Side-chain changes in a minibinder against a Chloroflexota GAF domain

A binder at this site had to cover a largely helical surface on which leucines, isoleucines and a phenylalanine lie beside glutamates and arginines. The chemical problem was to bury the nonpolar groups while accommodating their charged neighbours. The target was a GAF domain-containing protein from a Chloroflexota bacterium, possibly a single domain of it, and the binder was a helical protein of 71 residues. All structures were computational predictions, and all effects came from scoring their interfaces rather than from measurement.

Target sequence: MINSPAEDKVLTTLRSNLQSPISNLLGLLAATLHDNFPHYTGVYIYLLEGETLVLGPYRGRPTEHTRIPIGAGICGRAARVKETVVVDDVNADAEYIACSLQTRSEIVVPIMRDGRVFGEIDIDSDAPAAFTARDREFLEEIARLLALIWG

Starting binder sequence: MSYHQALAAAIVNKAEELGRAGDFERVREMIAALREFERPTRSAGPRELARFLRLALEIVLELYEREARNQ

The two are predicted to dock like this:
């Protein structure tokens, strides 16, 4: 059966809307956080695919860490322990894998529901101890909202 | 589109998807989670958005539950 031009356009539109729409939302999130909080030097959204955290939308310096095994780094730790990890001094953390000499502190907030991790909000800062309890609470609220629509 | 607009649309769209699939327990879980964001915390803006979305999802739940009873 050959579709009409109108039917083909409808099918193309539906397929585009069925592709990862969460990715567009996550891109808006990364931009909004980065652009409105000067101490959020880099905002990186990771997606958990199997046992690998895969880099999604981000704002900040480019990173070599586009695929992170769940067993590695501060991001891996957050996914394994299923809790927010706040690192006030990355140079004192045994699991930190440096990707920038300028980074001083980091927060990693898992996006999860019912004990299942879907992804993470990973924010680094060039300021030491940049992430307060208020930052943690704020980002955890965002993660809880994202978890409503994920899966 | 702003992040808040996109998030609001995604939440409603997800609830409709779940309602069409008959997964009313997941819709109820979304409603309960939104109620937690309605508690007095930081500011009126995010709280009022959560209230609006929760009420919208209650309508979605009612419509799809009613549709299921009529089948």
């Amino acid at each position: 059966m050959i579709n009409s031009p109108a039917e083909d356009k409808v099918l193309t539109t539906l397929r585009s809307n069925l592709q990862s729409p969460i990715s567009n939302l996550l891109g808006l999130l990364a931009a909004t956080l980065h652009d409105n909080f000067p101490h959020y030097t880099g905002v990186y959204i990771y997606l958990l695919e199997g046992e690998t955290l895969v880099l999604g939308p981000y704002r900040g310096r480019p990173t070599e860490h586009t695929r992170i095994p769940i067993g590695a780094g501060i991001c891996g730790r957050a996914a394994r322990v299923k809790e927010t990890v706040v690192v006030d001094d990355v140079n004192a953390d045994a699991e930190y894998i440096a990707c920038s000499l300028q980074t001083r502190s980091e927060i990693v907030v898992p996006i999860m529901r019912d004990g299942r991790v879907f992804g993470e909000i990973d924010i680094d800062s060039d300021a030491p101890a940049a992430f307060t309890a208020r930052d943690r609470e704020f980002l955890e609220e965002i993660a809880r909202l994202l978890a409503l629509i994920w899966g | 589109m702003s992040y808040h607009q996109a998030l609001a649309a995604a939440i409603v769209n997800k609830a409709e998807e779940l309602g069409r699939a008959g997964d009313f327990e997941r819709v109820r879980e979304m409603i309960a989670a939104l109620r937690e964001f309605e508690r007095p915390t930081r500011s009126a803006g995010p709280r009022e958005l959560a209230r609006f979305l929760r009420l919208a999802l209650e309508i979605v739940l009612e419509l799809y539950e009613r549709e299921a009873r009529n089948q």

In the starting design, the binder's first helix laid Y3 against target L25, L28 and L29, L7 against target L25 and L145, and A10, I11 and K14 against target I149. Its second helix brought R26 and A33 to target L148, and F37 to target E141, R144 and L145. Binder R42, in a loop, formed a salt bridge with target E141. Every change below was made in the binder and compared with the current lead, the best design up to that point.

Trial 1 made Y3F/H4F/F37L, and the variant was expected to be a much stronger binder than the starting design. In the first helix, F3 kept the tyrosine's contacts with target L25, L28 and L29 and added T32 and I142. Binder H4 had made no consistent contact, whereas F4 lay against target F138 and I142. In the second helix, L37 touched the same residues as F37. Elsewhere, binder L7 gained target L146 and binder I11 gained target L145, while binder K14 lost a hydrogen bond to the target's G151 backbone and binder A33 drew back from target L148. Broader nonpolar burial was a plausible cause, although this trial could not credit any single change. The variant became the current lead.

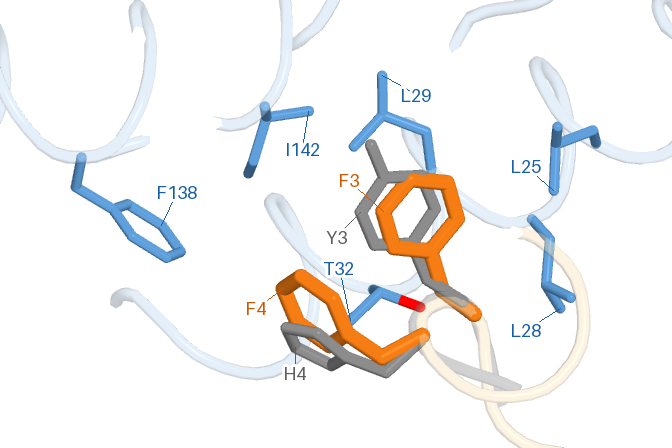
Y3F and H4F near target L25, L28, L29, T32, F138 and I142, with the old binder laid onto the new pose; old side chains are gray, new ones orange and target residues blue. Each close-up shows one of several predicted models, with close polar atoms joined by dashes; the discussion ignores those that don't recur across predictions.

Trial 2 made L7N, and the predicted effect was strongly negative. The leucine, in the first helix, had rested against target L25, L145 and L146, and with asparagine no reliable binding arrangement emerged. An amide among these leucines would probably have shed its water without finding hydrogen-bond partners. L7 was kept.

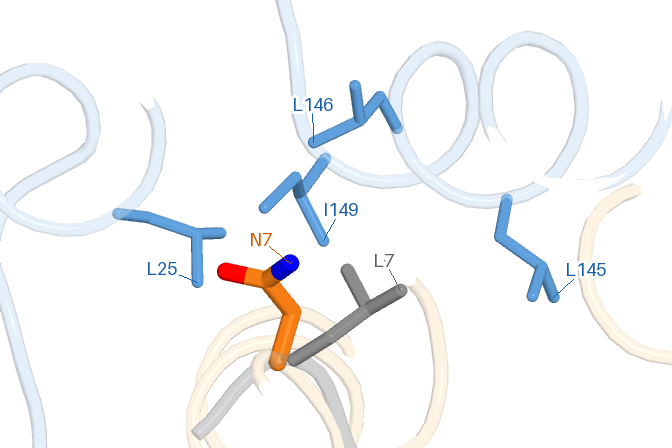
L7N beside target L25, L145, L146 and I149, with the variant laid onto the earlier design's pose.

In trial 3, E16D left the modelled interaction essentially unchanged. Neither acid made a lasting contact with the target from this first-helix position, so shortening the side chain apparently cost nothing at the interface. The current lead retained E16.

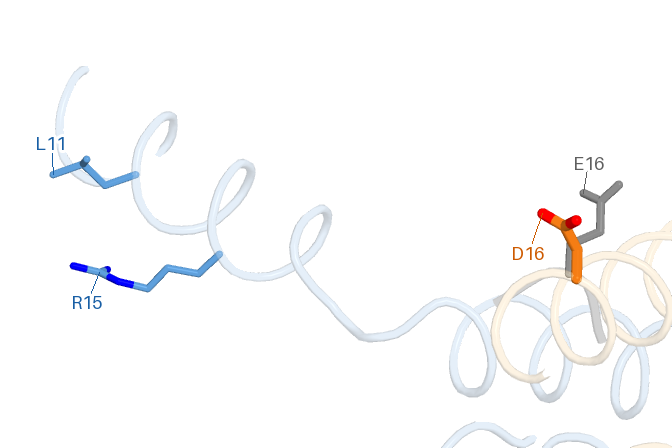
E16D, shown with target L11 and R15.

Trial 4 combined I11L/E16A/L63V, which was expected to reduce affinity sharply. Binder L11 met target L145, L148 and I149 just as the isoleucine had, and position 16 and position 63, in the third helix, stayed clear of the target. Binder L7 lost target L146, while the K14 hydrogen bond to target G151 and the A33 contact with target L148 returned. These small shifts did not explain so large a loss, and the combination was discarded without a culprit being identified.

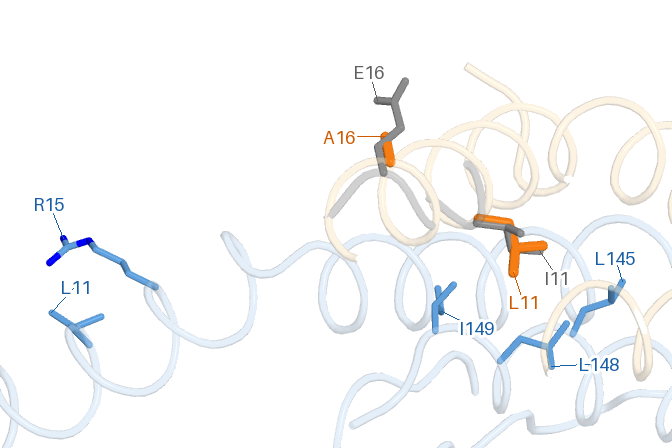
I11L and E16A, shown with target L11, R15, L145, L148 and I149.

With F3Y in trial 5, the modelled interaction became much weaker. F3 had been surrounded by target L25, L28, L29, T32 and I142, but the tyrosine variant could not be placed on the target with confidence. The two side chains differ only by a hydroxyl, which probably fitted poorly in this mostly nonpolar patch. This isolated reversal showed that F3 mattered in the current lead, and it was retained.

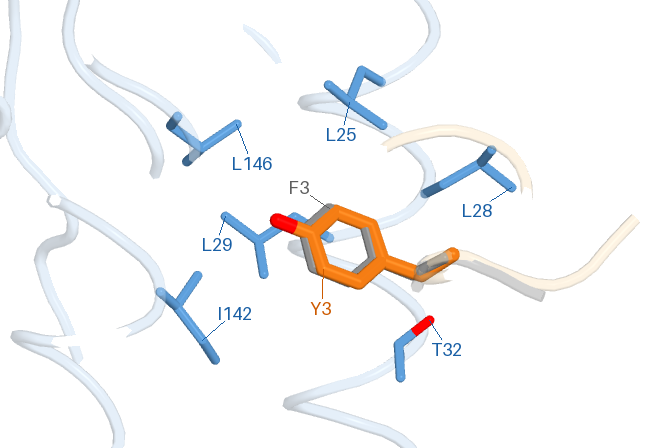
F3Y among target L25, L28, L29, T32, I142 and L146.

Trial 6 introduced F3M/F4H/A33S and was far inferior by the score. No dependable pose was obtained. The changes removed the F3 ring from its patch, put a more polar ring where F4 had met target F138 and I142, and added a hydroxyl where A33 had grazed target L148. Weaker nonpolar packing was a reasonable inference, but the loss could not be divided among the changes, and none was adopted.

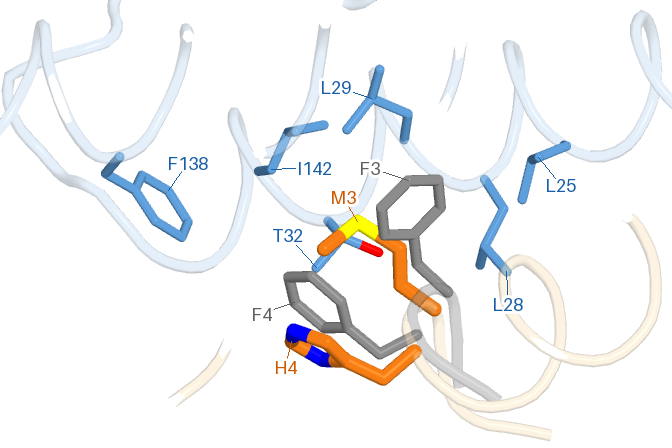
F3M and F4H beside target L25, L28, L29, T32, F138 and I142.

Trial 7 made K14E, and the predicted effect was neutral. Glutamate leaned on target I149 from the first helix as lysine had done. Tolerance of the reversed charge suggested that the contact relied on the methylene groups common to both side chains. K14 stayed in the current lead.

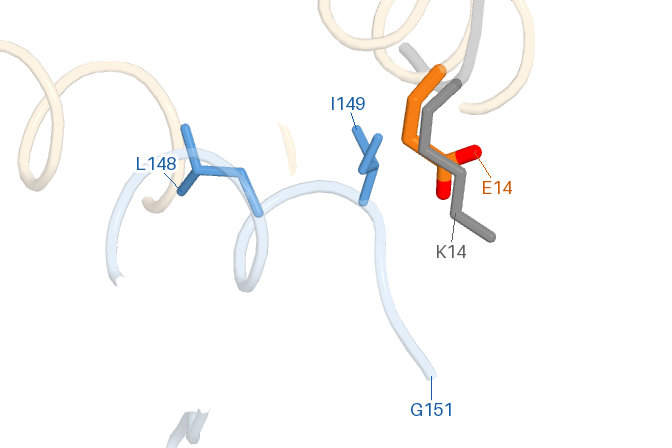
K14E near target L148, I149 and G151.

The F3V variant of trial 8 was expected to be a far weaker binder. Valine still touched target L28, L29 and T32 but no longer reached L25 or I142. Nonpolar character alone therefore seemed insufficient at this position, where a short, branched side chain could not span the patch. The change was rejected.

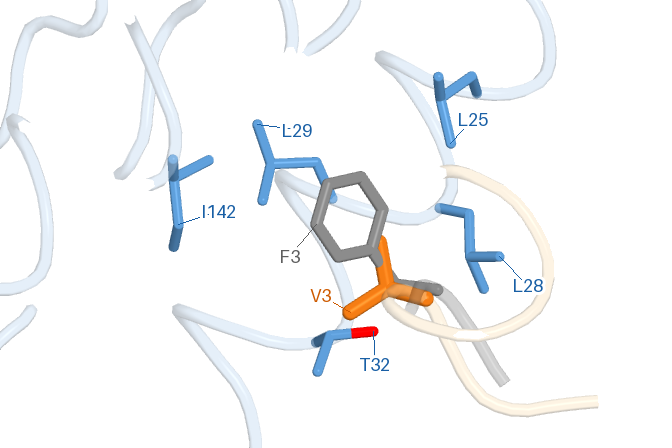
F3V with target L25, L28, L29, T32 and I142.

In trial 9, F3A was expected to reduce affinity greatly. Alanine likewise kept target L28, L29 and T32 and lost L25 and I142, and a contact gained between binder A10 and target I149 did not compensate. Because alanine favors helices, this result pointed to missing side-chain bulk rather than poor helix formation. F3 again remained.

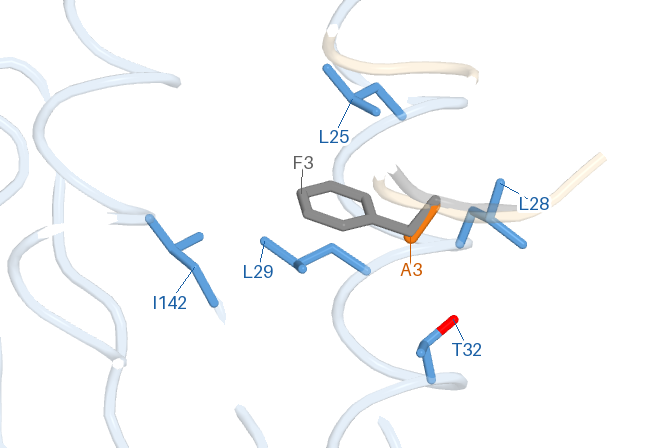
F3A with target L25, L28, L29, T32 and I142.

Trial 10 made P40S, which was expected to enhance affinity. The proline, at the end of the second helix, had no regular contact with the target. Serine only brushed target R144, and binder L37 lost its contact with target E141, so the contacts offered little explanation. Replacing proline restores a backbone NH and relaxes the chain's geometry, which may have let the helix end settle more favorably. This variant became the current lead.

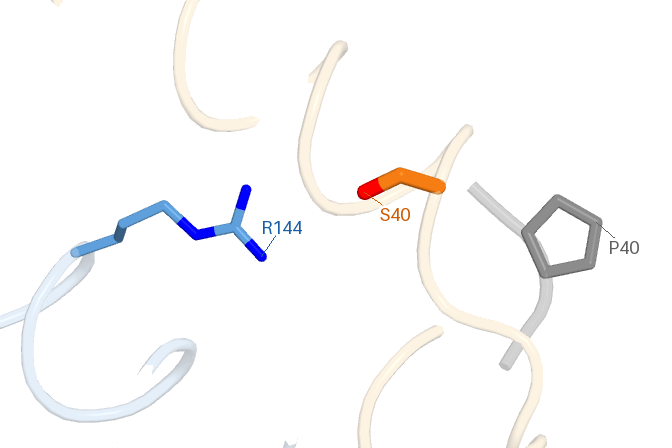
P40S near target R144, with the old binder laid onto the new pose.

With P46M in trial 11, the modelled interaction grew stronger. Proline had scarcely reached target E141 from the third helix, whereas methionine lay against both E141 and L145. Binder L37 also regained target E141 and gave up R144. The long, flexible side chain probably extended the nonpolar cover over target L145 and the aliphatic part of E141. M46 was carried forward into the current lead.

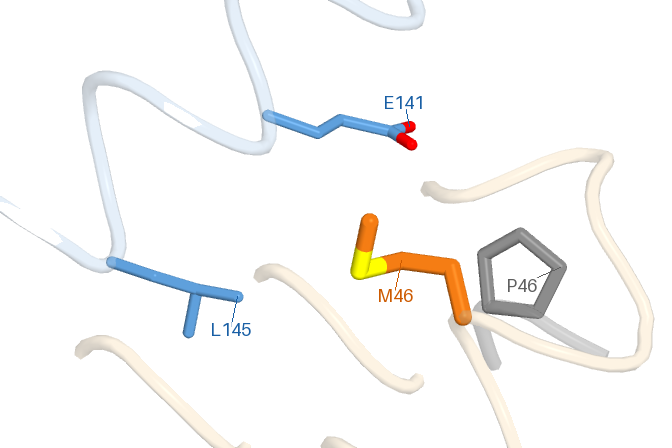
P46M against target E141 and L145.

Trial 12 combined F3M/R26W/R42A, and the predicted effect was heavily negative. The variant had no trustworthy pose. Besides the F3 ring, it gave up binder R26, which had lain against target R113 and hydrogen-bonded to the backbone of target L148, and binder R42, whose salt bridge in the current lead was with target E137. Any of these losses could have contributed, and the changes were dropped.

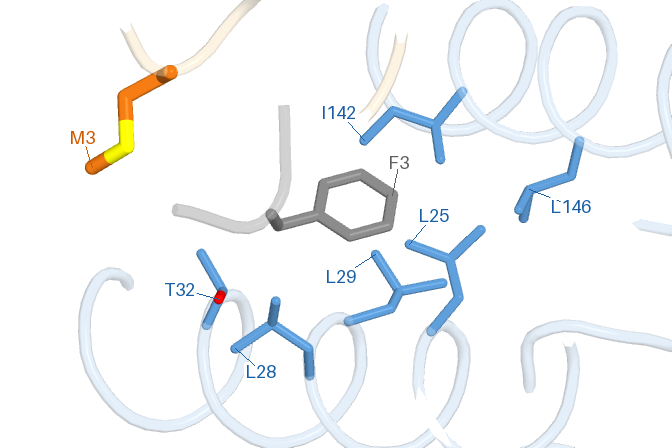
F3M near target L25, L28, L29, T32, I142 and L146, with the variant laid onto the earlier design's pose.

L7F/R26Q/M30V, in trial 13, was expected to give a much weaker binder. Its position on the target was left uncertain. Phenylalanine may have crowded the space that L7 filled among target L25, L145 and L146. In the second helix, glutamine may have been too short to replace the R26 hydrogen bond, and valine too short to match the contact of M30 with target L148. These possibilities were not separated, and the current lead stood.

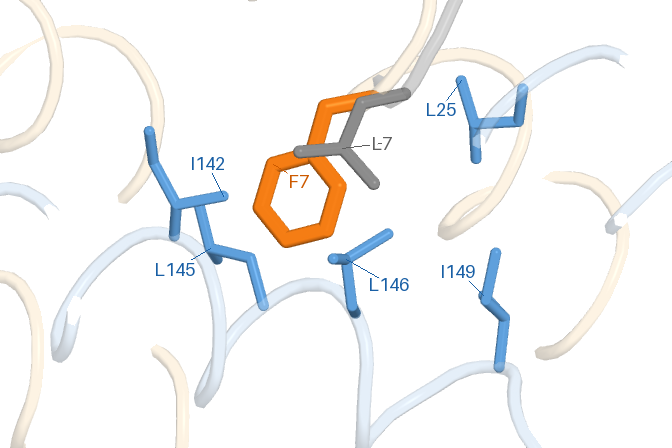
L7F near target L25, I142, L145, L146 and I149, with the variant laid onto the earlier design's pose.

Trial 14 made M1K, which was about level with the current lead by the score. Both residues merely skimmed target L28 from the binder's N-terminus, where a charge could presumably remain in water. M1 was kept.

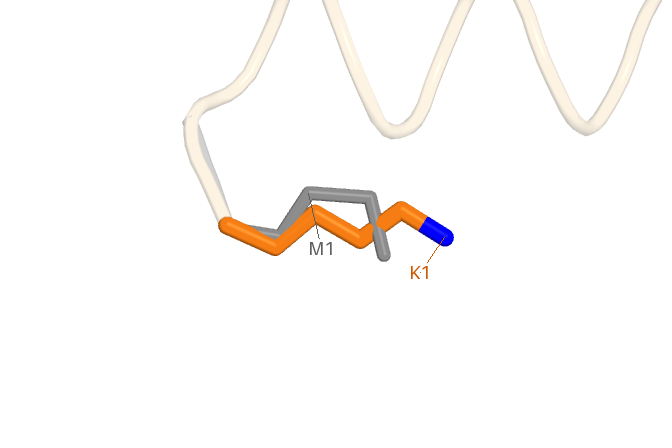
M1K, with no target residue close enough to be drawn.

In trial 15, L7P made the modelled interaction far weaker. The leucine's contacts with target L25, L145 and L146 disappeared, and the binder adopted a different pose in which P7 had no stable contact. Like asparagine, proline probably failed to supply the leucine's nonpolar fit, and it may also have distorted the first helix. It was not taken forward.

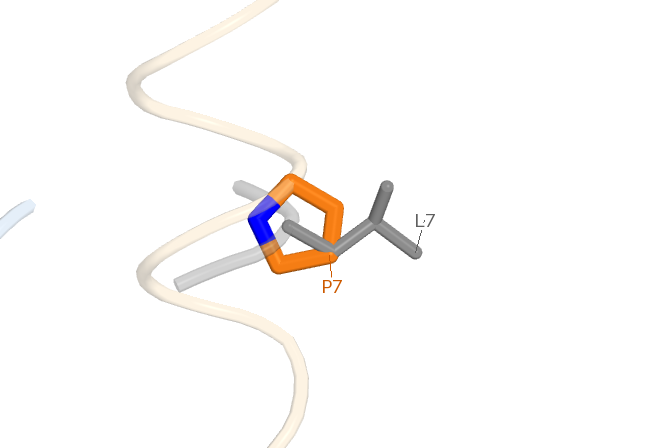
L7P, with the old binder laid onto the new pose and no target residue close enough to be drawn.

Trial 16 made F3Y/L34F/R42M and was expected to reduce affinity severely. No binding mode was predicted with confidence. The changes returned the hydroxyl to position 3, enlarged the second-helix leucine that had contacted target L148, and removed the charge that had paired with target E137. F3Y had already caused a large loss alone, so little could be concluded about L34F or R42M. All were set aside.

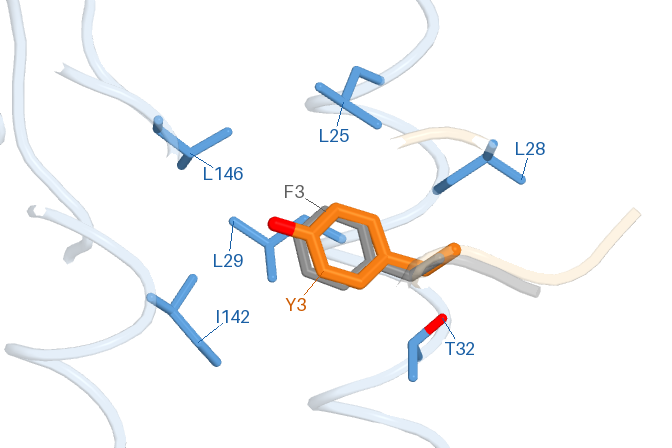
F3Y with target L25, L28, L29, T32, I142 and L146.

The F3W/A10K/M46L variant of trial 17 was greatly inferior by the score. Tryptophan kept all the contacts of F3 and added a hydrogen bond to the backbone of target L25. Binder K10 kept the alanine's contact with target I149, reached L25 and hydrogen-bonded to the backbone of target S20. Binder L46 retained target E141 but exchanged L145 for F138, while binder F4 lost target I142 and binder I11 lost target L145. The new hydrogen bonds apparently did not offset the disturbed nonpolar packing, although no single change could be blamed. The current lead was unchanged.

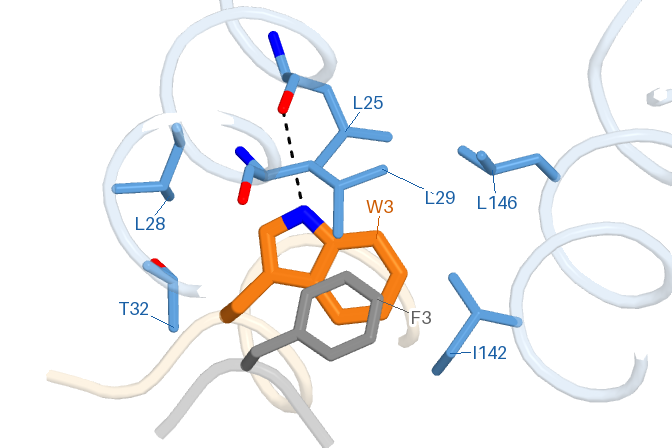
F3W among target L25, L28, L29, T32, I142 and L146.

Trial 18 made R26I, and the predicted effect was large and negative. No reliable pose remained. The arginine had sat close to the like charge of target R113, but it had also packed against that residue and hydrogen-bonded to the backbone of target L148. Isoleucine removed the potential repulsion along with the reach and hydrogen-bonding ability, which seemingly mattered more. This reading also fitted the combinations containing tryptophan or glutamine here, since neither reproduces arginine's long, polar tip. R26 was retained.

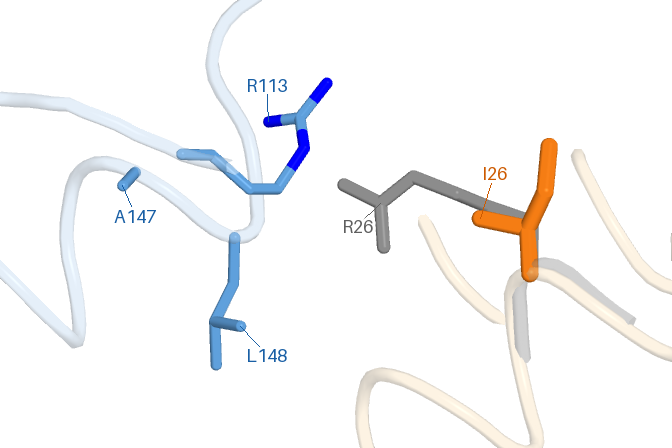
R26I near target R113, A147 and L148, with the variant laid onto the earlier design's pose.

In trial 19, E29N was expected to leave affinity about the same. The second-helix glutamate had been near the like charge of target D114, whereas asparagine made no persistent contact, and binder R26 ceased to pack against target R113. The repulsion may have been weak, or its relief offset by the lost packing. E29 remained.

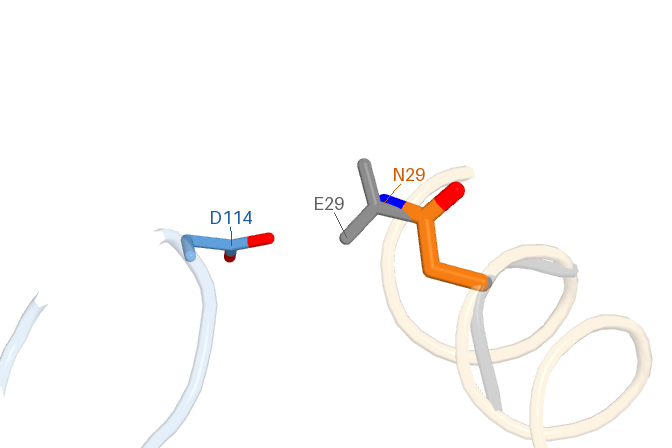
E29N near target D114.

The best design overall was the one from trial 11, carrying Y3F/H4F/F37L/P40S/P46M. It had a confidently predicted interface and was expected to be a much stronger binder than the starting design.

Final binder sequence: MSFFQALAAAIVNKAEELGRAGDFERVREMIAALRELERSTRSAGMRELARFLRLALEIVLELYEREARNQ

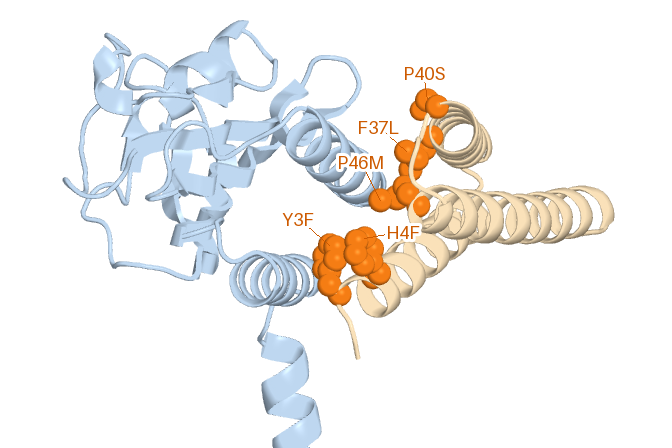
The whole final complex, with the target pale blue, the binder pale orange and the side chains that differ from the start as orange spheres.

Taken together, the predictions favored a closely fitted nonpolar face on the binder's first helix. Position 3 was best served by phenylalanine spanning target L25, L28, L29, T32 and I142, and position 7 by leucine among target L25, L145 and L146. Binder F4 covered target F138 and I142, and binder I11 covered target L145, L148 and I149, although neither was changed alone. Beyond that helix, the predictions favored arginine at position 26 to reach the backbone of target L148, serine over proline at position 40, and methionine at position 46 against target E141 and L145. Other binder contacts were present but not tested singly: M30 and L34 with target L148, L37 with target L145 and E141, a hydrogen bond from T41 to target E141, and the R42 salt bridge with target E137.

The predictions disfavored a small side chain or a tyrosine at binder position 3, asparagine or proline at position 7, and isoleucine in place of R26. Added hydrogen bonds did not rescue a variant that had lost nonpolar packing. The single changes at binder positions 1, 14, 16 and 29 made little predicted difference, and removing a nearby like charge brought no modelled gain in itself.